Biochemist: The target is PgrR, a helix-turn-helix transcriptional regulator, and the binder is an 80-residue miniprotein.

Target sequence: MKNTNLNDVAVFVQVAQAKGFRAAADNLNLGAGSVSEAIQRLESQLGVRLIERTTRKMSLTSAGEMLYQRTLPSLTSLKNALNELGDSQDAVTGTLRLSAPRSSSPFFLDDVIAHYARLYPSVLVEVMYDDTRVDLVTSGVDAAIRSQTLIEQETHAVEIGPALDMVLVASPDYLERHGTPEKPSELTDHDGIRFGFGRADRLAPWTFKQGRKSPYDVTPRARMVVNDIVSMIKFSSAGLGLAYVYRKPAEPYIARKELVTLFDKQVPQLPRYTINYLTKRHMPARLRAFIDLAKSSSSDIPD

Starting binder sequence: PTPIERILMYILEALLQVLRKYVRKGIFDYFKTEYQIDNMGILLNFLLSLAKELGDEDKIREVQQFQRELEAARRKLRAQ

Co-folded model of the target and the binder:
């Protein structure tokens, strides 16, 4: 094969993904005639048909299916690499608009954003830290970070960030005044600084797990209800009760011995955050760069 | 060559033509994260498997050279 054209393969892959010539032409910003010509040229060069052209439904031949399966991952990888080269020469620019839960800020997201901003100084980053659900179609955001994966039509959801390590903490002063519980079941007799989802009757559970047994919840007395992890940590360090929070923002208080941990081996990890965005063939370089950076789950993300 | 071999030969040559162009432009030196290097590594491993499946010794050597250059770029990234 001496006169290969990877663009013709890319057109074919888009036709296969979109399951139609018109949809692919729209996605590629090409005329339907240009799409048809690219497919015909590719079929002529290969000496095989790739697409069955029935009257009502487009489908791939066995050769078409093989070409699609063999090239899709490689085209995606090559396209991403080439976009990175072009972006380096022209600089990644524009405005990256994100929506994220408030708790993601002190846990990991501020660090990712800071690293991104240093790598791409020509991008204006706009982050809305808000726990309300954002409509990706109408909001104008490039992506939304979410603490729970929901299946939405026409979106991708990609896991980002490290595993969500939780910790139960209390100040030494609180424990001296109220006693140190020896097992999670004793927490029902203790004061809790609880996370509320905007209503006092809708509180985040305190979940524990012992070995292979099923997880279980323990409900302390609600001494306070707050919707902010950083404030919960501060109130606990003031001796007002125990707090069940993300470990990372509590680590400075633990290191200074202002807080101690309880039941570490019985506090399970929570599911990772996801980044959620609309399905698009031409993802902006600013968003792709952010997703690539955020997909690191390692502790190697620089402070 | 069989129809399957023609497809594999087309894929291998089409991807290599684009890759050669951008390696000459220094694409490996533009990678800023190990994730980007790992993604290119996946592509190079796929191209190597195709070249081996077709028995194309010249392309096997060519892809292996790209793999060595990618690993050199990884070492430079880790040294920063």
């Amino acid at each position: 094969m001496k006169n290969t054209n990877l663009n013709d393969v890319a057109v074919f892959v888009q036709v296969a993904q979109a399951k139609g010539f018109r949809a692919a032409a729209d996605n590629l910003n090409l005329g339907a005639g240009s799409v048809s010509e690219a497919i015909q040229r590719l079929e002529s060069q290969l000496g095989v048909r790739l697409i069955e052209r029935t009257t009502r439904k487009m489908s791939l031949t066995s050769a078409g299916e093989m070409l699609y399966q063999r090239t899709l991952p490689s085209l995606t990888s090559l396209k991403n690499a080439l976009n990175e080269l072009g972006d380096s020469q022209d600089a990644v620019t524009g405005t990256l608009r994100l929506s994220a839960p408030r708790s993601s800020s002190p846990f990991f997201l501020d660090d990712v954003i800071a690293h991104y901003a240093r790598l791409y100084p020509s991008v204006l980053v706009e982050v809305m830290y808000d726990d309300t659900r954002v409509d990706l179609v109408t909001s104008g955001v490039d992506a939304a970070i979410r603490s729970q994966t929901l299946i939405e039509q026409e979106t991708h959801a990609v896991e980002i960030g490290p595993a969500l390590d939780m910790v139960l903490v209390a100040s030494p002063d609180y424990l001296e005044r109220h006693g140190t519980p020896e097992k999670p079941s004793e927490l029902t007799d203790h004061d809790g600084i609880r996370f509320g989802f905007g209503r006092a009757d809708r509180l985040a559970p305190w979940t524990f797990k012992q070995g292979r047994k099923s997880p279980y919840d323990v409900t302390p007395r609600a001494r306070m209800v707050v919707n902010d992890i950083v404030s919960m940590i501060k109130f606990s360090s003031a001796g007002l009760g125990l707090a069940y929070v993300y470990r990372k923002p509590a680590e400075p208080y633990i290191a200074r011995k202002e807080l101690v941990t309880l039941f570490d081996k019985q506090v399970p990890q929570l599911p990772r955050y996801t980044i959620n965005y609309l399905t698009k063939r031409h993802m902006p370089a600013r968003l792709r760069a952010f997703i690539d950076l955020a997909k690191s789950s390692s502790s190697d993300i620089p402070d | 060559p069989t129809p399957i071999e023609r497809i594999l030969m087309y894929i291998l040559e089409a991807l290599l033509q684009v890759l050669r162009k951008y390696v000459r432009k220094g694409i490996f030196d533009y990678f800023k994260t190990e994730y980007q290097i790992d993604n290119m590594g996946i592509l190079l491993n796929f191209l190597l498997s195709l070249a081996k499946e077709l028995g194309d010794e010249d392309k096997i050597r060519e892809v292996q050279q790209f793999q060595r250059e990618l690993e050199a770029a990884r070492r430079k990234l880790r040294a920063q």

What is the site like?

Structural biologist: It is mostly helical and rich in leucines, with polar side chains and loops alongside. The binder's first two helices and their connecting loop lie against it. All the structures and binding effects here come from computation, not measurement.

Biochemist: In binder helix 1, E13 rests against target T4. Would the E13Y mutant bind better or worse than the starting design?

Structural biologist: Neither; the prediction is about the same. Tyrosine touches target M1 instead, perhaps an even trade. E13 stays.

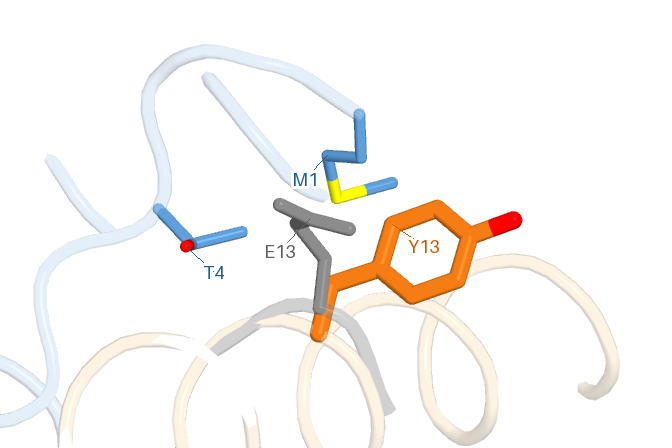
E13Y beside target M1 and T4, with the old side chain gray, the new one orange and target residues blue. Here and below, any dashes link polar atoms that lie close in one sampled model; the discussion ignores those that don't recur across predictions.

Biochemist: L43, in binder helix 2, contacts target S74 and L78. Does L43H leave binding unchanged?

Structural biologist: No, predicted binding goes down. The mutant cannot be placed reliably, but a polar ring may be a poor partner for the target's leucine.

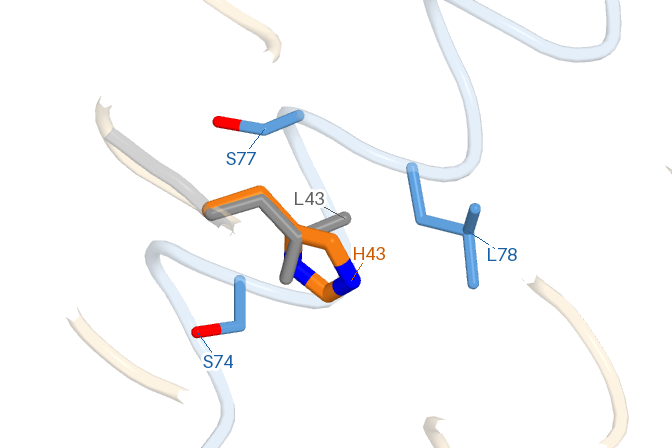
L43H laid onto the earlier design's pose, with target S74, S77 and L78.

Biochemist: Y10 in helix 1 nestles among target M1, T4, V9, L42, Q45 and L46, hydrogen bonding to Q45 and the N5 backbone. Could Y10L boost affinity?

Structural biologist: No, it is predicted to reduce binding sharply. No dependable pose emerges, though leucine can make neither hydrogen bond and probably underfills the space.

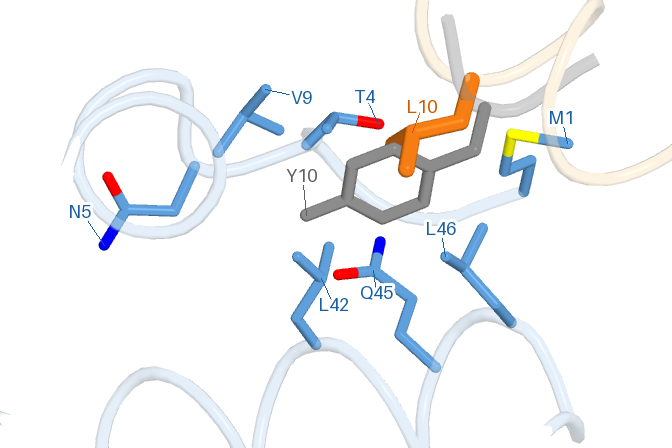
Y10L among target M1, T4, N5, V9, L42, Q45 and L46.

Biochemist: N39 in helix 2 only grazes target S77. After N39Q, how well does the binder bind?

Structural biologist: Far better than before, by prediction, making this the best design so far. Glutamine lies against target S77, N80 and A81 and hydrogen bonds to N80, so its extra methylene probably supplies the reach. Binder Y35 also gains a bond to N80, while a few contacts elsewhere disappear.

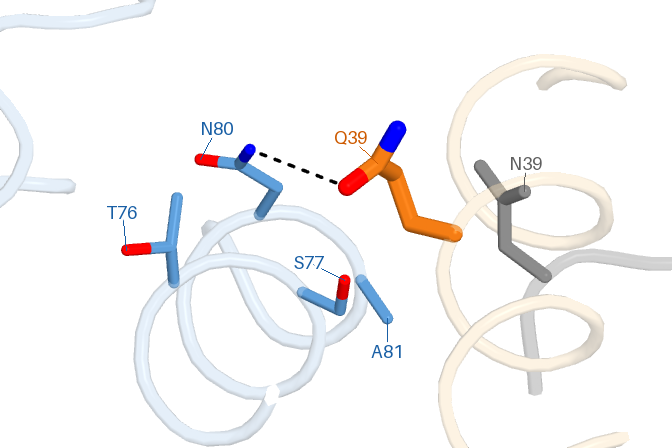
N39Q with target T76, S77, N80 and A81.

Biochemist: I4 in helix 1 touches target M66. Would the I4E mutant bind better or worse than the best design so far?

Structural biologist: Neither; modelled binding is similar, and I4 stays. The pose shifts, glutamate still meets M66, and binder L8 reaches target R70. This contact apparently tolerates a charged side chain.

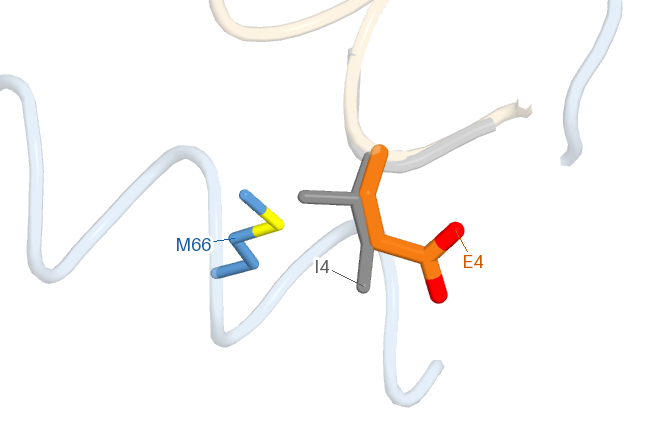
I4E beside target M66, with the old binder laid onto the new pose.

Biochemist: Binder Q39 has that bond to target N80, plus contacts with S77 and A81. Does Q39G leave binding unchanged?

Structural biologist: No, computed binding falls steeply. The pose is uncertain, but glycine has no side chain to reach N80 and may also loosen the helix.

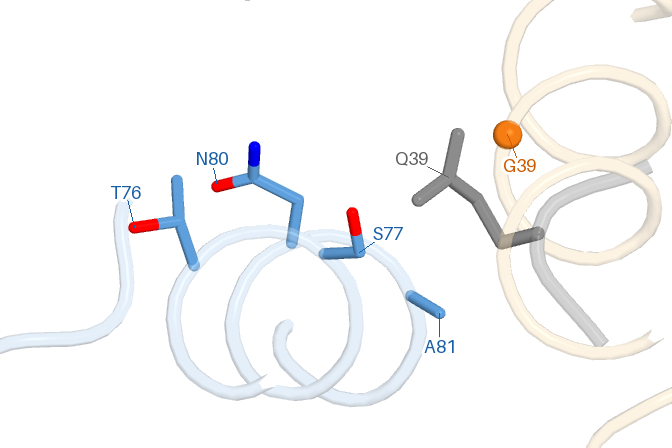
Q39G with target T76, S77, N80 and A81.

Biochemist: Q36 in helix 2 touches target A81 and hydrogen bonds to its backbone. Could Q36M strengthen binding?

Structural biologist: No, it is expected to weaken it. Methionine meets target E84 and L85, while binder F31 and M40 lose touch with A81. The new packing apparently cannot make up for those contacts and the hydrogen bond.

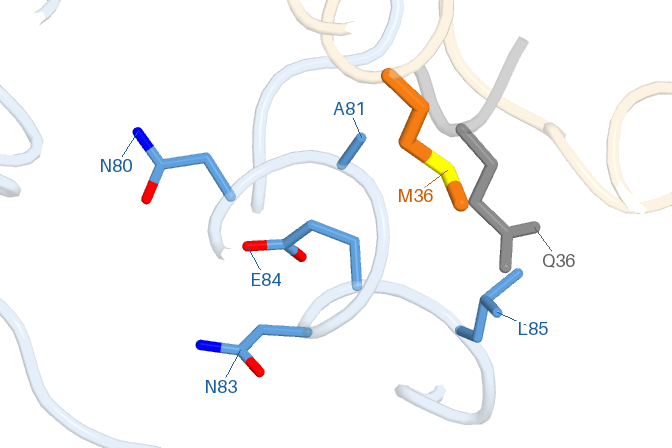
Q36M near target A81, E84 and L85.

Biochemist: F46 in helix 2 leans on target R70 and S74. After F46L, how well does the binder bind?

Structural biologist: Better than before, the prediction says, so this mutation joins N39Q. Leucine contacts target P73 and S74, and binder L8 picks up R70, although Y35 loses its bond to target N80. A smaller side chain may sit more comfortably against this helix.

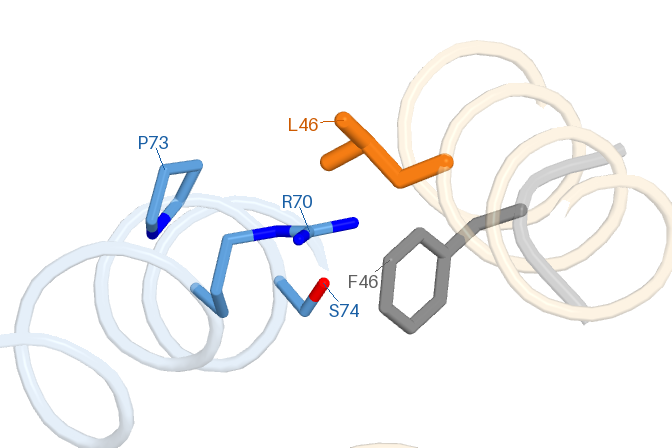
F46L with target R70, P73 and S74.

Biochemist: K32, in the binder's loop, just brushes target H282. Would the K32H mutant bind better or worse than the best design so far?

Structural biologist: About the same, as modelled, so K32 stays. Histidine touches target S88, while binder F31 loses target L85, and these changes may offset each other.

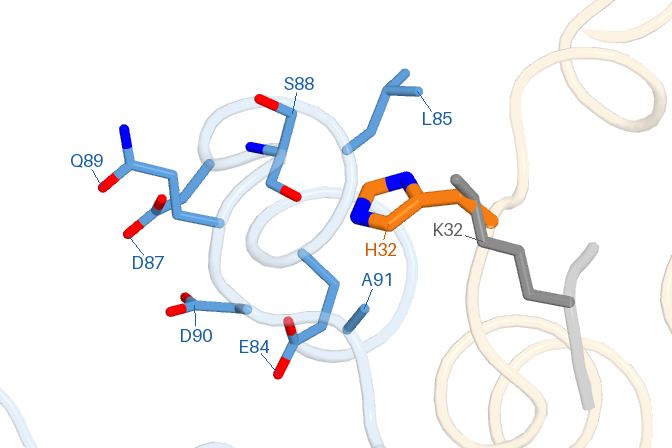
K32H near target E84, L85, D87, S88 and Q89.

Biochemist: Binder Q39 now contacts target N80 and A81, still hydrogen bonding to N80. Does Q39S leave binding unchanged?

Structural biologist: No, predicted binding drops. Serine touches both residues but lacks the bond, although binder Y35 regains its own. As with asparagine and glycine, insufficient reach is a plausible explanation.

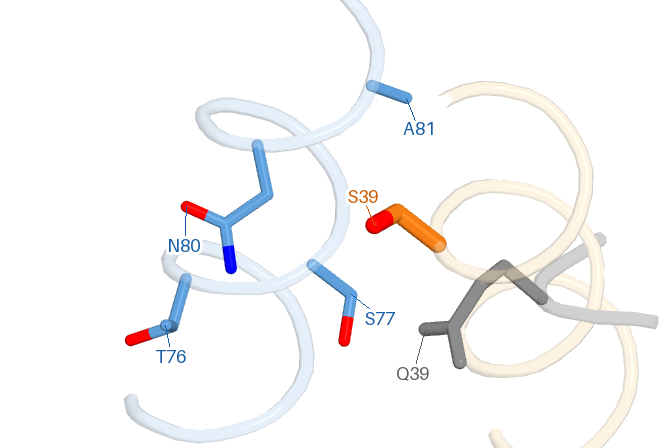
Q39S with target T76, S77, N80 and A81.

Biochemist: M40 in helix 2 sits against target A81. Could M40F raise affinity?

Structural biologist: No, a large loss is predicted. Phenylalanine touches target A81 and L85, and some contacts form elsewhere, but binder I27, F31 and Y35 lose their packing against target L82, A81 and N80, respectively. The rigid ring may displace its neighbors, though the contacts do not clearly explain so large a drop.

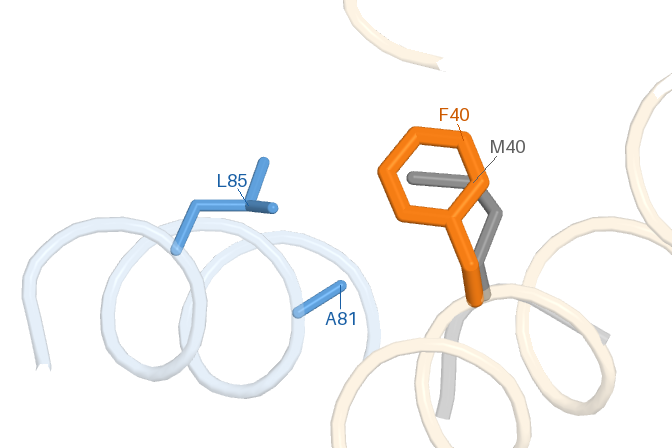
M40F beside target A81 and L85, with the old binder laid onto the new pose.

Biochemist: Binder L46 lies against target P73 and S74. After L46N, how well does the binder bind?

Structural biologist: It is predicted to bind better, and becomes the best design so far. Asparagine hydrogen bonds to S74, suggesting that a compact polar group suits this spot more than leucine or phenylalanine. Farther away, binder T33, E34 and Y35 gain contacts with target H282, R281 and P284, which may also contribute.

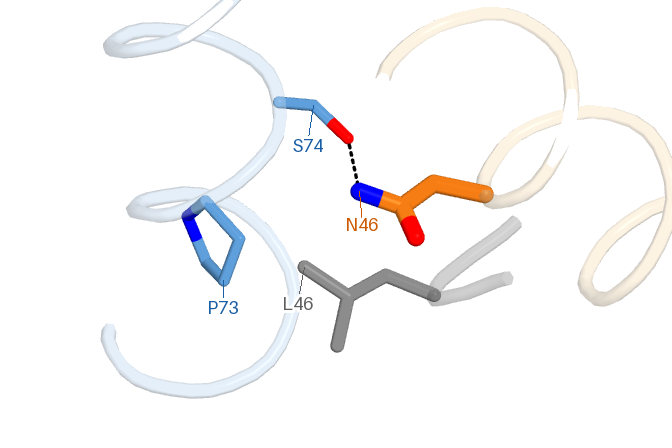
Binder L46N with target P73 and S74.

Biochemist: L77, in binder helix 3, touches target H282. Would the L77Q mutant bind better or worse?

Structural biologist: Neither; computed binding holds about level, and L77 stays. Glutamine makes no lasting target contact, and binder T33 also loses H282, so those contacts seem dispensable.

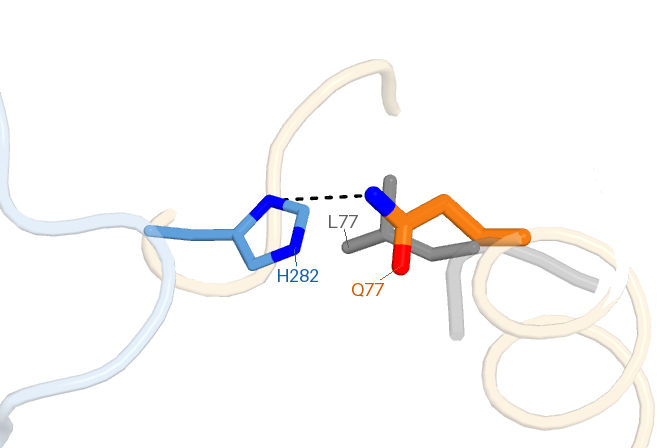
L77Q beside target H282.

Biochemist: L50 in helix 2 scarcely reaches target R70. Does L50F leave binding unchanged?

Structural biologist: Yes, essentially unchanged in the prediction, so L50 stays. The ring settles against R70, but binder L15, T33 and E34 each lose a contact, possibly cancelling any benefit.

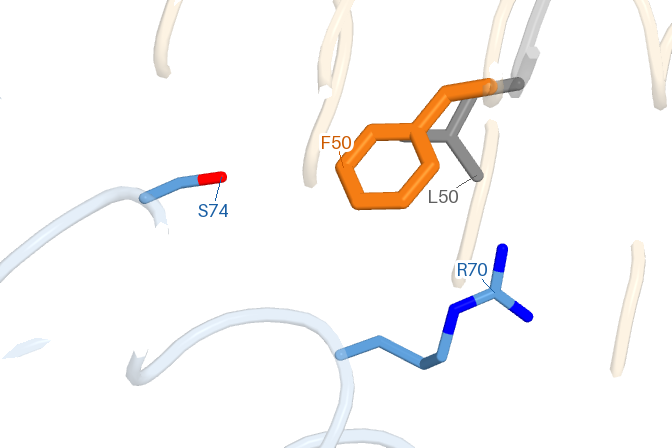
L50F with target R70 and S74.

Biochemist: Q17 in helix 1 hydrogen bonds to target T4. Could Q17W boost binding?

Structural biologist: No, it is expected to reduce it. Tryptophan finds no stable partner on the target, and binder E13 loses T4 too. The bulky ring probably gives up a useful bond for nothing in return.

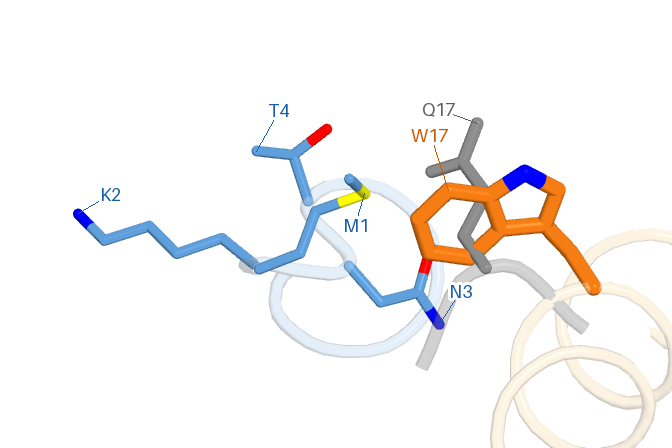
Q17W near target M1, K2, N3 and T4.

Biochemist: Y35 in helix 2 hydrogen bonds to target N80 and D142 and rests on N80 and P284. After Y35D, how well does the binder bind?

Structural biologist: Less well than before, by prediction. Aspartate touches only target H282, and binder E34 and L77 lose contacts with that target loop. It is probably too short to bridge N80 and D142, and its charge would not suit D142.

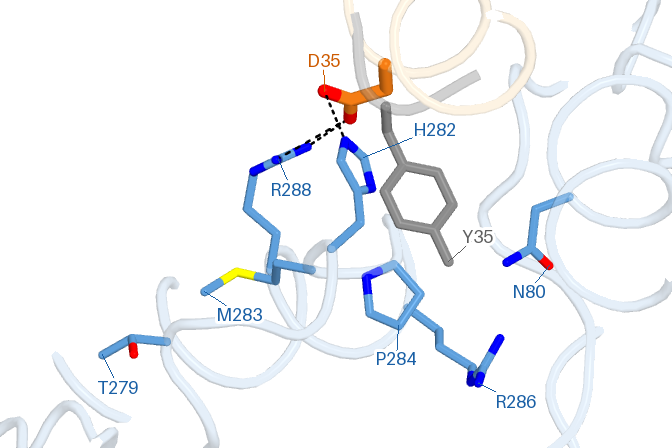
Y35D near target N80, H282 and P284.

Biochemist: Which design comes out best overall?

Structural biologist: The one carrying N39Q and F46N, the latter by way of leucine. Its predicted binding is far better than the starting design's, and its interface is modelled with confidence.

Final binder sequence: PTPIERILMYILEALLQVLRKYVRKGIFDYFKTEYQIDQMGILLNNLLSLAKELGDEDKIREVQQFQRELEAARRKLRAQ

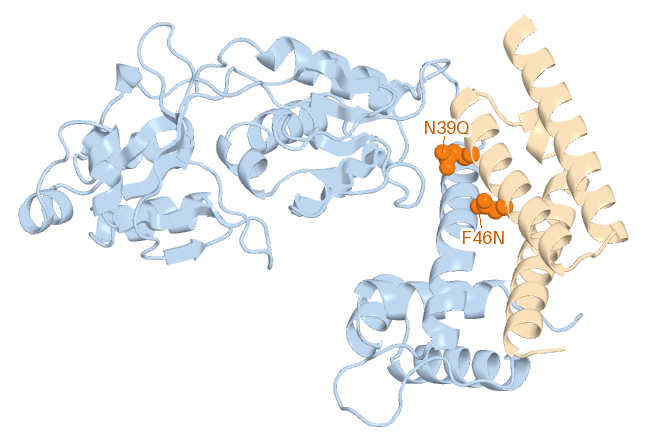
The final complex, with the target pale blue, the binder pale orange and the side chains from N39Q and F46N as orange spheres.

Biochemist: What does this target want from a binder?

Structural biologist: The predictions favor a hydrophobic face supported by well-placed hydrogen bonds. On binder helix 1, they favor tyrosine at 10, for both packing and bonding, and glutamine at 17 to meet target T4. Binder I7, I11 and L15 also cover target leucines, though no mutant tests them.

On helix 2, they favor Y35 and Q39 reaching target N80, Q36 bonding to the target backbone, flexible M40, hydrophobic L43 and compact, polar N46 facing target S74. Binder positions 4, 13, 32, 50 and 77 each tolerate the one substitution tried, without clear gain.

The predictions argue most strongly against replacing Y10 with leucine, stripping the side chain from 39 or putting phenylalanine at 40. They also disfavor short side chains at 35 and 39, histidine at 43, a bulky hydrophobe at 46, and trading the hydrogen bonds at 17 or 36 for hydrophobic bulk.